A lone tyrosine sits among acidic and hydrophobic side chains on one helix of the target, an addiction module antidote protein of the HigA family. The binder is a nanobody, numbered sequentially along its chain rather than by an antibody scheme.

Target sequence: MVMFKPPHPGSLIAEYLEDNDISMRSLAKQLGVSAASLSKVSGGKASVSPEMALRLEAGLGISARLWLSMQAACDLHKARENTDVSGVPLHPGLVTSQGSDGTA

Starting nanobody: QVQLQESGGGLVQAGGSLRLSCTTSGRISKLRPISWFRQAPGEEREFVGAIITIWNLADYADSVKGRFTISRDNAKNTFYLQMNSLKTEDTAVYYCAANEKLHLRDPNEYAYWGQGTQVTVSS

Predicted complex (target, then binder):
Amino acid sequence: MVMFKPPHPGSLIAEYLEDNDISMRSLAKQLGVSAASLSKVSGGKASVSPEMALRLEAGLGISARLWLSMQAACDLHKARENTDVSGVPLHPGLVTSQGSDGTA
Amino acid sequence: QVQLQESGGGLVQAGGSLRLSCTTSGRISKLRPISWFRQAPGEEREFVGAIITIWNLADYADSVKGRFTISRDNAKNTFYLQMNSLKTEDTAVYYCAANEKLHLRDPNEYAYWGQGTQVTVSS
């Protein structure tokens, strides 16, 4: 089953704060970040950066890899809605032997 | 109120595979993780892995990475732990748990637990 519309990972932080009656400032202090920075992430106005992901891993127990994967899913979903790739052909050098040449 | 029920435990030879099921009922936020823990005799409960269901993403303890996979059946409120390449060290009672908080690996942060299912791996 594929997600319909992945929420911004900040929604997980926002729900955590609400459900545990924790202020943004208290969590930001625990994580060692500014309340403004955490607020933007929690509200979906800023991405979870690798540094923030590491702090969230240490403070909340969800691995940095998961935080970054959630962010990537959100970003990719948005990009698919706004990016037309129908005119992008496979690169000519890959047409006859494609399968193993693309290294990220 | 949340209820969880594990099933699928049993006796298996080392190198073998087993799939555990966790059926959930009640209201669980889909943003919150469903986790698997295990407890061998005389040991503390040990984190095995968790899935954050709305993103369909999972995290695992180092001791089980590459061997265990958590998945879900969206139609049935059921979560699975597929255990491959089993070792005698995997012998334990396995629990699924639902967390009201985000601290995935700390069993003391989990409010809802199943009764457990025994997995025994013989050499």

Every binding outcome here comes from assessing the interface of a predicted structure, so nothing is measured. Each variant makes one swap in the incumbent, the best nanobody so far, and is compared with it.

## Variant 1: H103I

With H103I in CDR3, predicted affinity falls, and the start remains the incumbent. Neither design can be placed reliably on the target, so contacts cannot explain the drop.

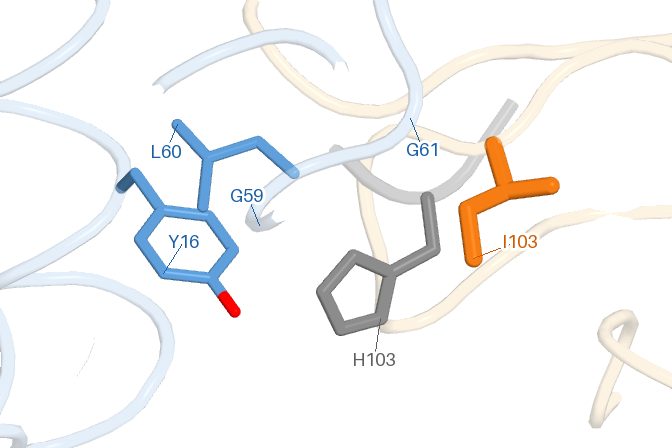
H103I with the old side chain in gray, the new one in orange, and target Tyr16, Gly59, Leu60 and Gly61 in blue. In every panel, a dashed line is a polar contact in that particular model; some don't hold up in repeat predictions, and the text doesn't count them.

## Variant 2: I54W

I54W in CDR2 leaves predicted binding about the same and is not kept. The pose is uncertain with either the branched isoleucine or the larger aromatic ring.

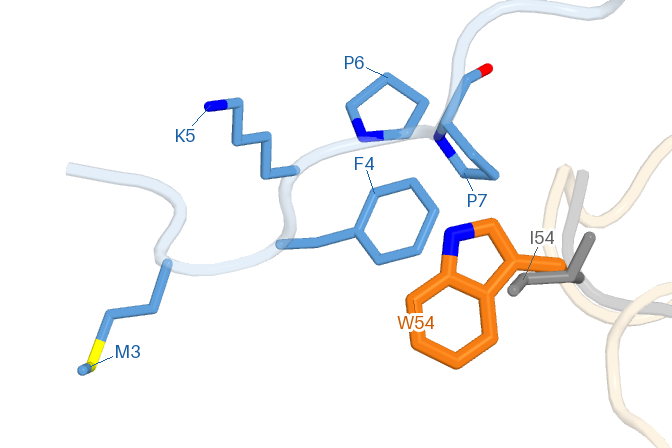
I54W with target Met3, Phe4, Lys5, Pro6 and Pro7.

## Variant 3: K101L

The CDR3 swap K101L is computed to be unfavorable, so lysine stays. A positive charge gives way to a hydrocarbon, but neither design has a dependable pose to show why that matters.

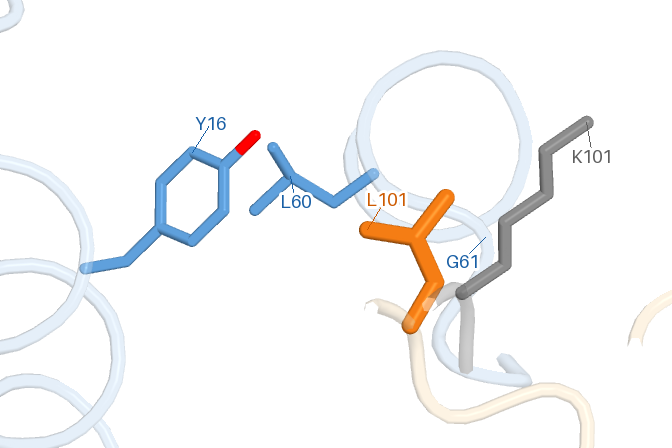
K101L with target Tyr16, Leu60 and Gly61, the old binder laid onto the new pose.

## Variant 4: I54S

Predicted affinity rises with I54S, and this variant becomes the incumbent. The nanobody now has a well-defined pose, in which its Ser54 hydrogen-bonds to target Glu15. A hydroxyl can donate a hydrogen bond to a carboxylate from close range, which probably suits this spot better than bulky isoleucine or tryptophan.

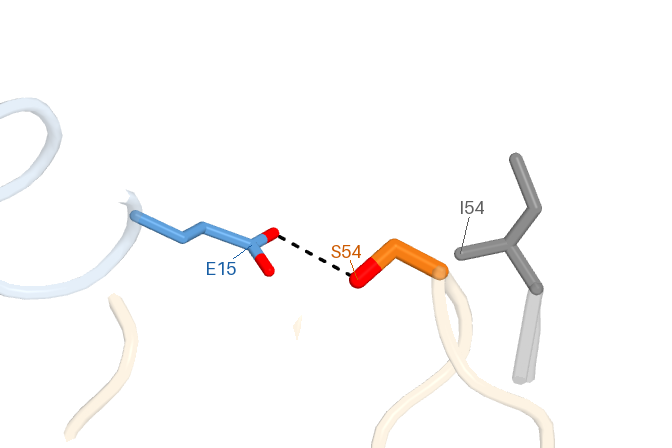
I54S with target Glu15, the old binder laid onto the new pose.

## Variant 5: L102N

L102N in CDR3 is expected to give a weaker binder and is set aside. The incumbent's Leu102 rests against target Leu12 and Tyr16, whereas asparagine leaves the pose in doubt. The two side chains are similar in size, so the likely problem is a polar amide facing a hydrophobic surface.

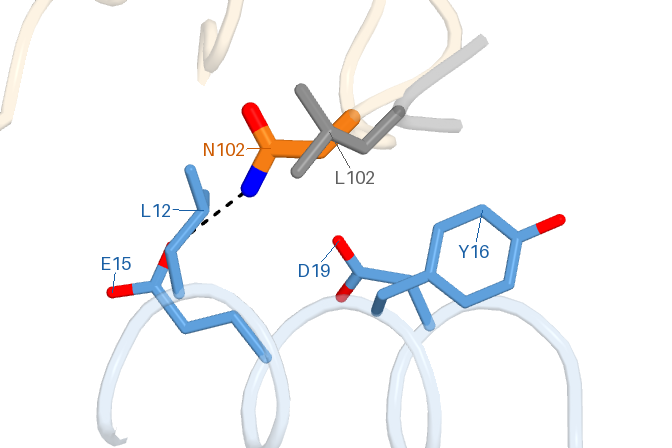
L102N with target Leu12, Glu15, Tyr16 and Asp19.

## Variant 6: W55V

With W55V in CDR2, predicted binding is far stronger, and the swap is carried forward. Binder Trp55 lies against target Pro7, Ser11 and Leu12 and hydrogen-bonds to Glu15. Valine keeps Pro7 and Leu12, gives up the others and reaches target Met70.

Elsewhere, binder Leu102 gains packing against target Glu15 and Ile62, and its backbone hydrogen-bonds to target Asp19. The smaller side chain may let the nanobody seat more closely, so that a swap in one loop helps another.

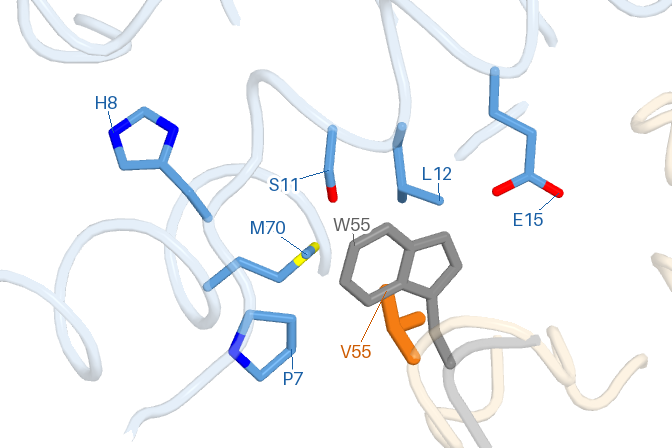
W55V with target Pro7, Ser11, Leu12, Glu15 and Met70.

## Variant 7: H103R

H103R makes little difference to predicted affinity, and the incumbent stands. Binder His103 only grazes target Tyr16 and Asn20, while arginine hydrogen-bonds to Asn20. Target Leu12 also gains contact with binder Leu102 and loses it with Val55. These changes may roughly cancel.

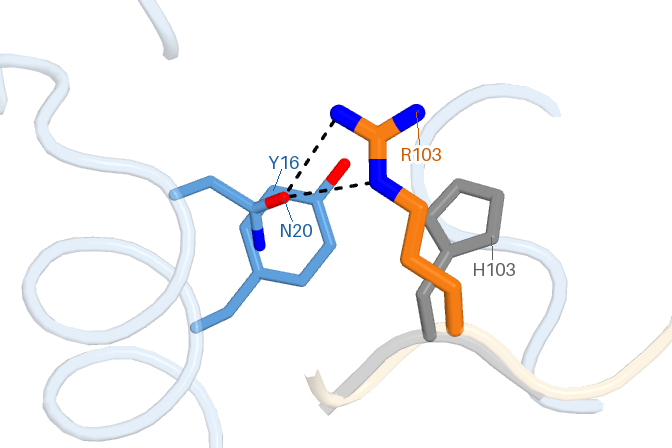
H103R with target Tyr16 and Asn20.

## Variant 8: I52R

Predicted affinity falls sharply with I52R in CDR2, which is discarded. The incumbent's Ile52 sits against target Leu12, and with arginine no reliable pose emerges. A long, charged side chain is probably hard to accommodate at this nonpolar contact.

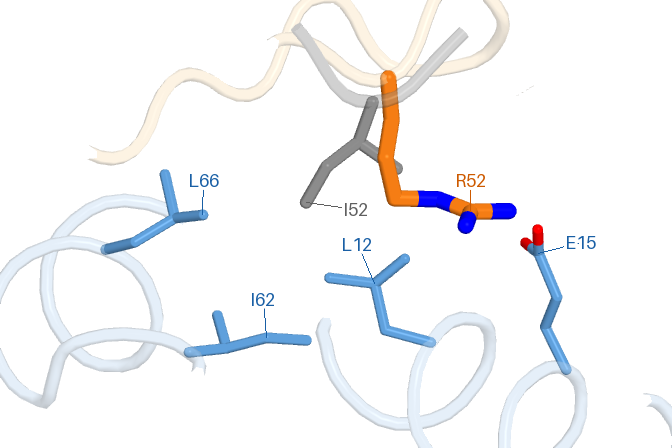
I52R with target Leu12, Glu15, Ile62 and Leu66, the variant laid onto the earlier design's pose.

## Variant 9: R32P

R32P in CDR1 is computed to be highly unfavorable, so arginine stays. Binder Arg32 lies along target Glu15 and Asp19 and forms salt bridges with both, while proline makes no lasting contact.

Binder Lys30 takes over the salt bridges and Leu102 gains contact with target Leu12, but this does not make up the loss. Arginine at position 32 may be better placed to span the acids, and proline may also distort the loop.

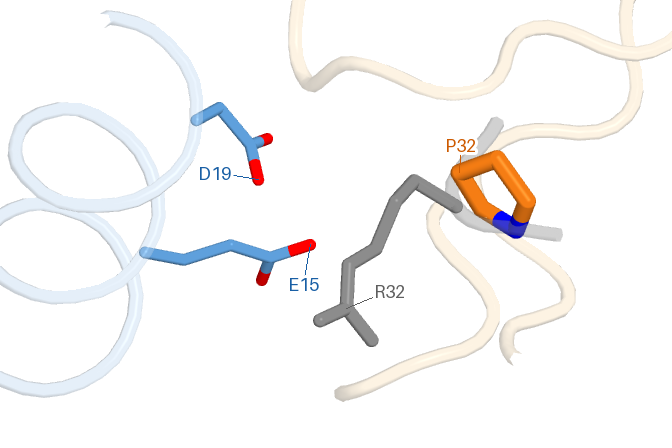
R32P with target Glu15 and Asp19.

## Variant 10: L104S

The CDR3 variant L104S is expected to be a much weaker binder and is dropped. Binder Leu104 covers target Ile62, and with serine the pose becomes uncertain. A short polar side chain presumably cannot replace that hydrophobic contact.

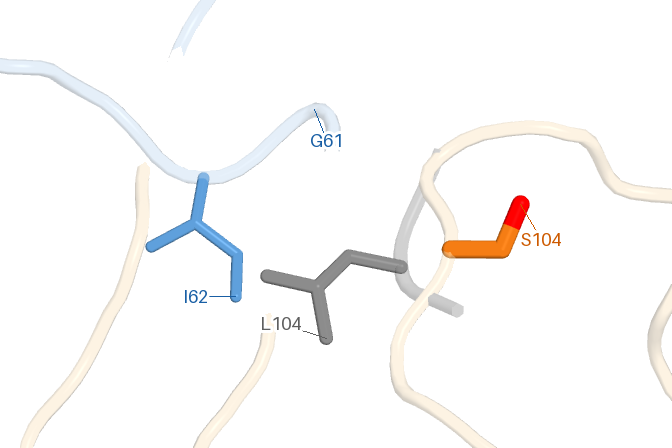
L104S with target Gly61 and Ile62, the variant laid onto the earlier design's pose.

## Variant 11: S54G

After S54G, predicted binding is far weaker, and serine is retained. Glycine lacks the hydroxyl that bonds to target Glu15, and the variant cannot be placed with confidence. Small size alone therefore seems insufficient here, though extra backbone flexibility could also contribute.

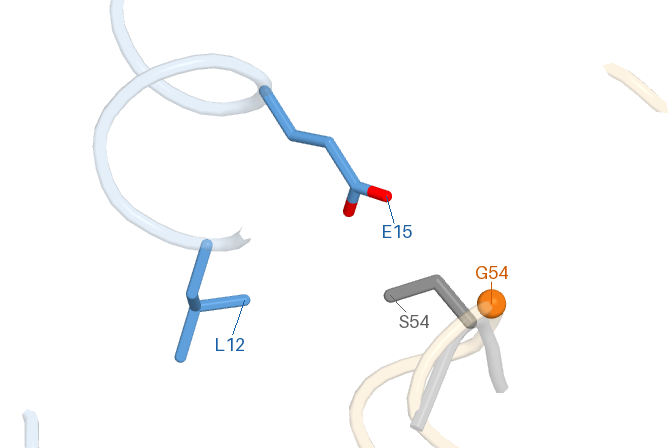
S54G with target Leu12 and Glu15.

## Variant 12: S54R

S54R lowers predicted affinity and is not adopted. Arginine replaces serine's hydrogen bond to target Glu15 with packing and a salt bridge to the same residue. The charges match, but fitting and immobilizing a long side chain may cost more than the pairing returns.

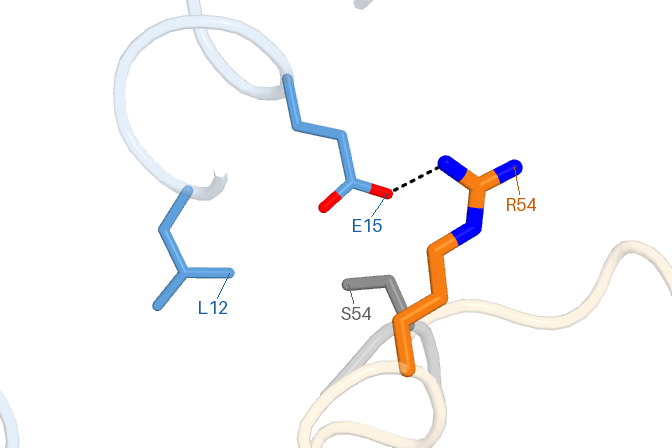
S54R with target Leu12 and Glu15.

## Variant 13: V55F

With V55F, predicted affinity falls steeply, so valine remains. Phenylalanine keeps valine's contacts with target Pro7, Leu12 and Met70 and adds Pro9, but binder Leu102 loses its packing against target Glu15. As with tryptophan, an aromatic ring here seems to compromise the fit of CDR3, despite its own broad contacts.

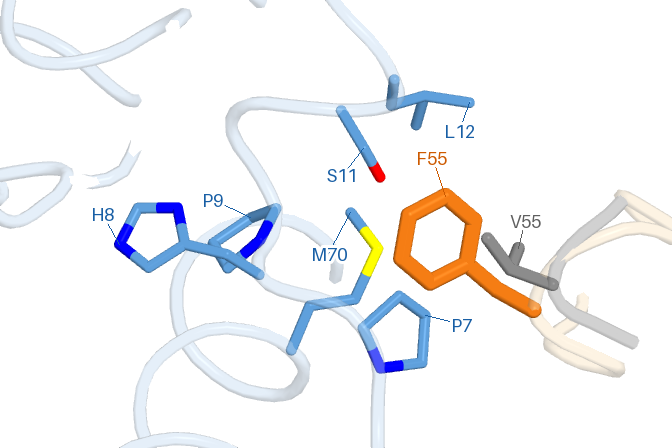
V55F with target Pro7, Pro9, Leu12 and Met70.

## Variant 14: R105N

Predicted binding is weaker with R105N in CDR3, and the incumbent holds. Binder Arg105 leans on target Gly61 and hydrogen-bonds to its backbone. Asparagine keeps the contact but loses the bond, perhaps because its shorter side chain cannot position a donor there.

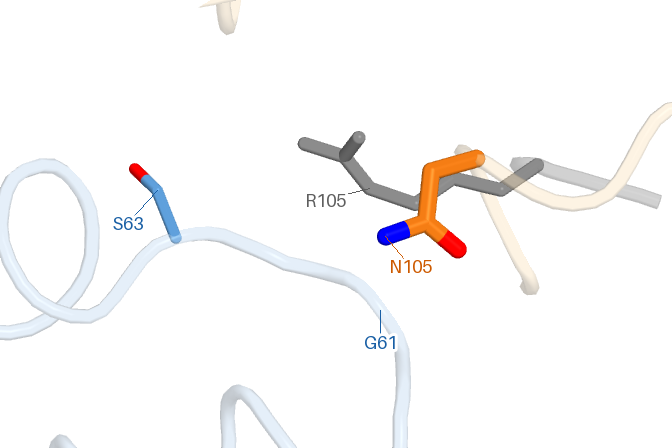
R105N with target Gly61 and Ser63.

## Variant 15: E100K

E100K in CDR3 leaves predicted affinity essentially unchanged and is not carried forward. Both glutamate and lysine merely brush target Asp19. Reversing a charge near an acid might be expected to help, but this position is probably too peripheral.

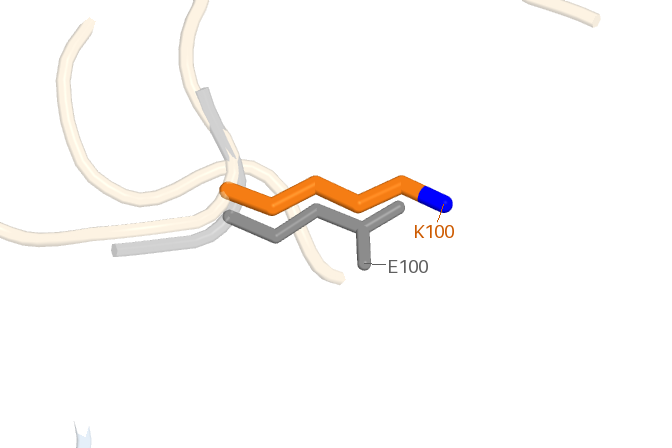
E100K, with no target residue close enough to be drawn.

## Variant 16: H103I

On the present incumbent, H103I is computed to be favorable and is kept. Where histidine only skims target Tyr16 and Asn20, isoleucine settles against Asn20, which suggests a snugger fit.

The same swap lowers predicted affinity in the starting design. Its benefit apparently depends on the pose adopted once binder Ser54 and Val55 are present.

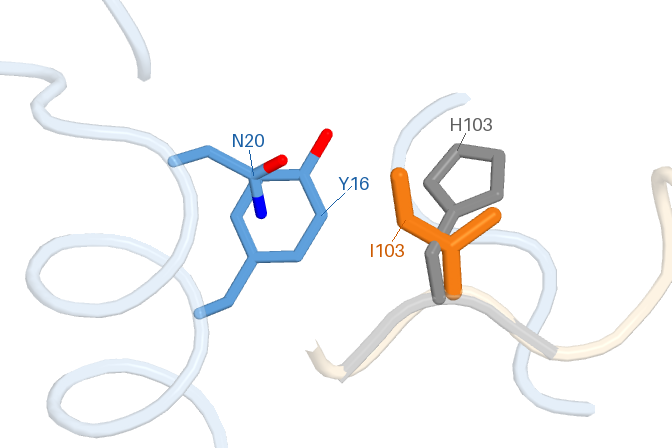
H103I with target Tyr16 and Asn20.

## Variant 17: K101H

K101H is expected to make a weaker binder, so lysine is kept. Both side chains contact target Asp19, but with histidine, binder Arg32 loses its packing against that residue. Histidine is mostly uncharged at neutral pH and may complement this acidic patch less well.

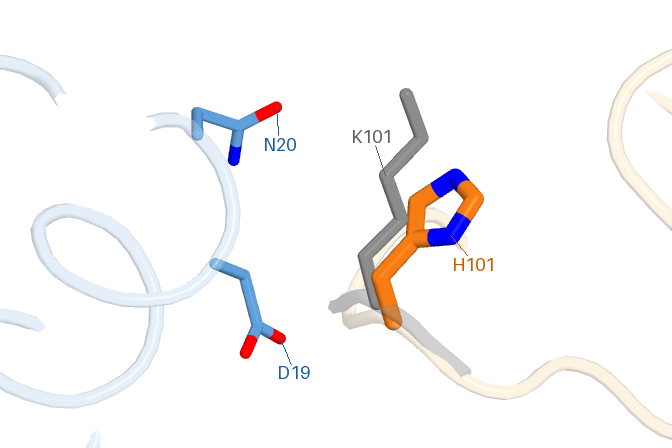
K101H with target Asp19 and Asn20.

## What the predictions favor

The best design overall combines I54S, W55V and H103I. Its predicted binding is far stronger than the start's, and its interface is modelled with confidence.

Final nanobody: QVQLQESGGGLVQAGGSLRLSCTTSGRISKLRPISWFRQAPGEEREFVGAIITSVNLADYADSVKGRFTISRDNAKNTFYLQMNSLKTEDTAVYYCAANEKLILRDPNEYAYWGQGTQVTVSS

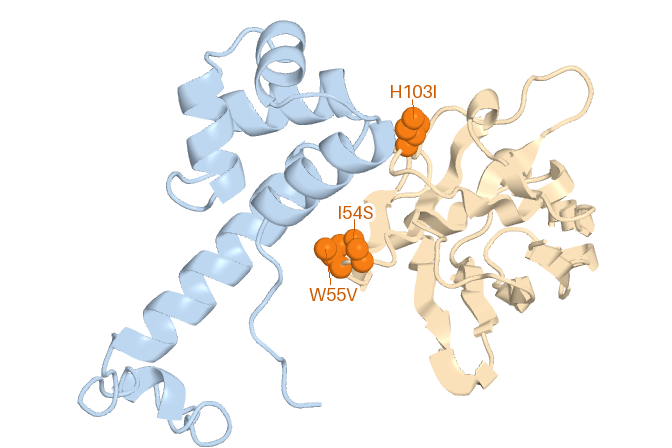
The final complex, with the target in pale blue, the binder in pale orange and the side chains that differ from the start as orange spheres.

At the target's acidic Glu15 and Asp19, the predictions favor well-placed polar partners: binder Arg32 bridging both, a short hydroxyl from Ser54 at Glu15, and Lys101 beside Asp19. Binder Arg105 supplies a long-reaching donor to the backbone of target Gly61.

On the hydrophobic surface, they favor aliphatic side chains. Binder Ile52 meets target Leu12, and the compact binder Val55 fits against target Pro7, Leu12 and Met70. Binder Leu102 spans target Leu12, Glu15, Tyr16 and Ile62, with binder Leu104 also on Ile62. In this pose, isoleucine at binder position 103 helps beside target Asn20.

Some contacts remain untested. Binder Leu57 touches target Leu66 and Met70, binder Asp59 hydrogen-bonds to target Ser63, and the binder's framework Lys65 lies near the like charge of target Arg65.

In the binder, the predictions argue against aromatic rings at 55, arginine at 52, small polar residues at 102 or 104, and glycine or bulky side chains at 54. They also disfavor giving up the basic residues at 32, 101 and 105.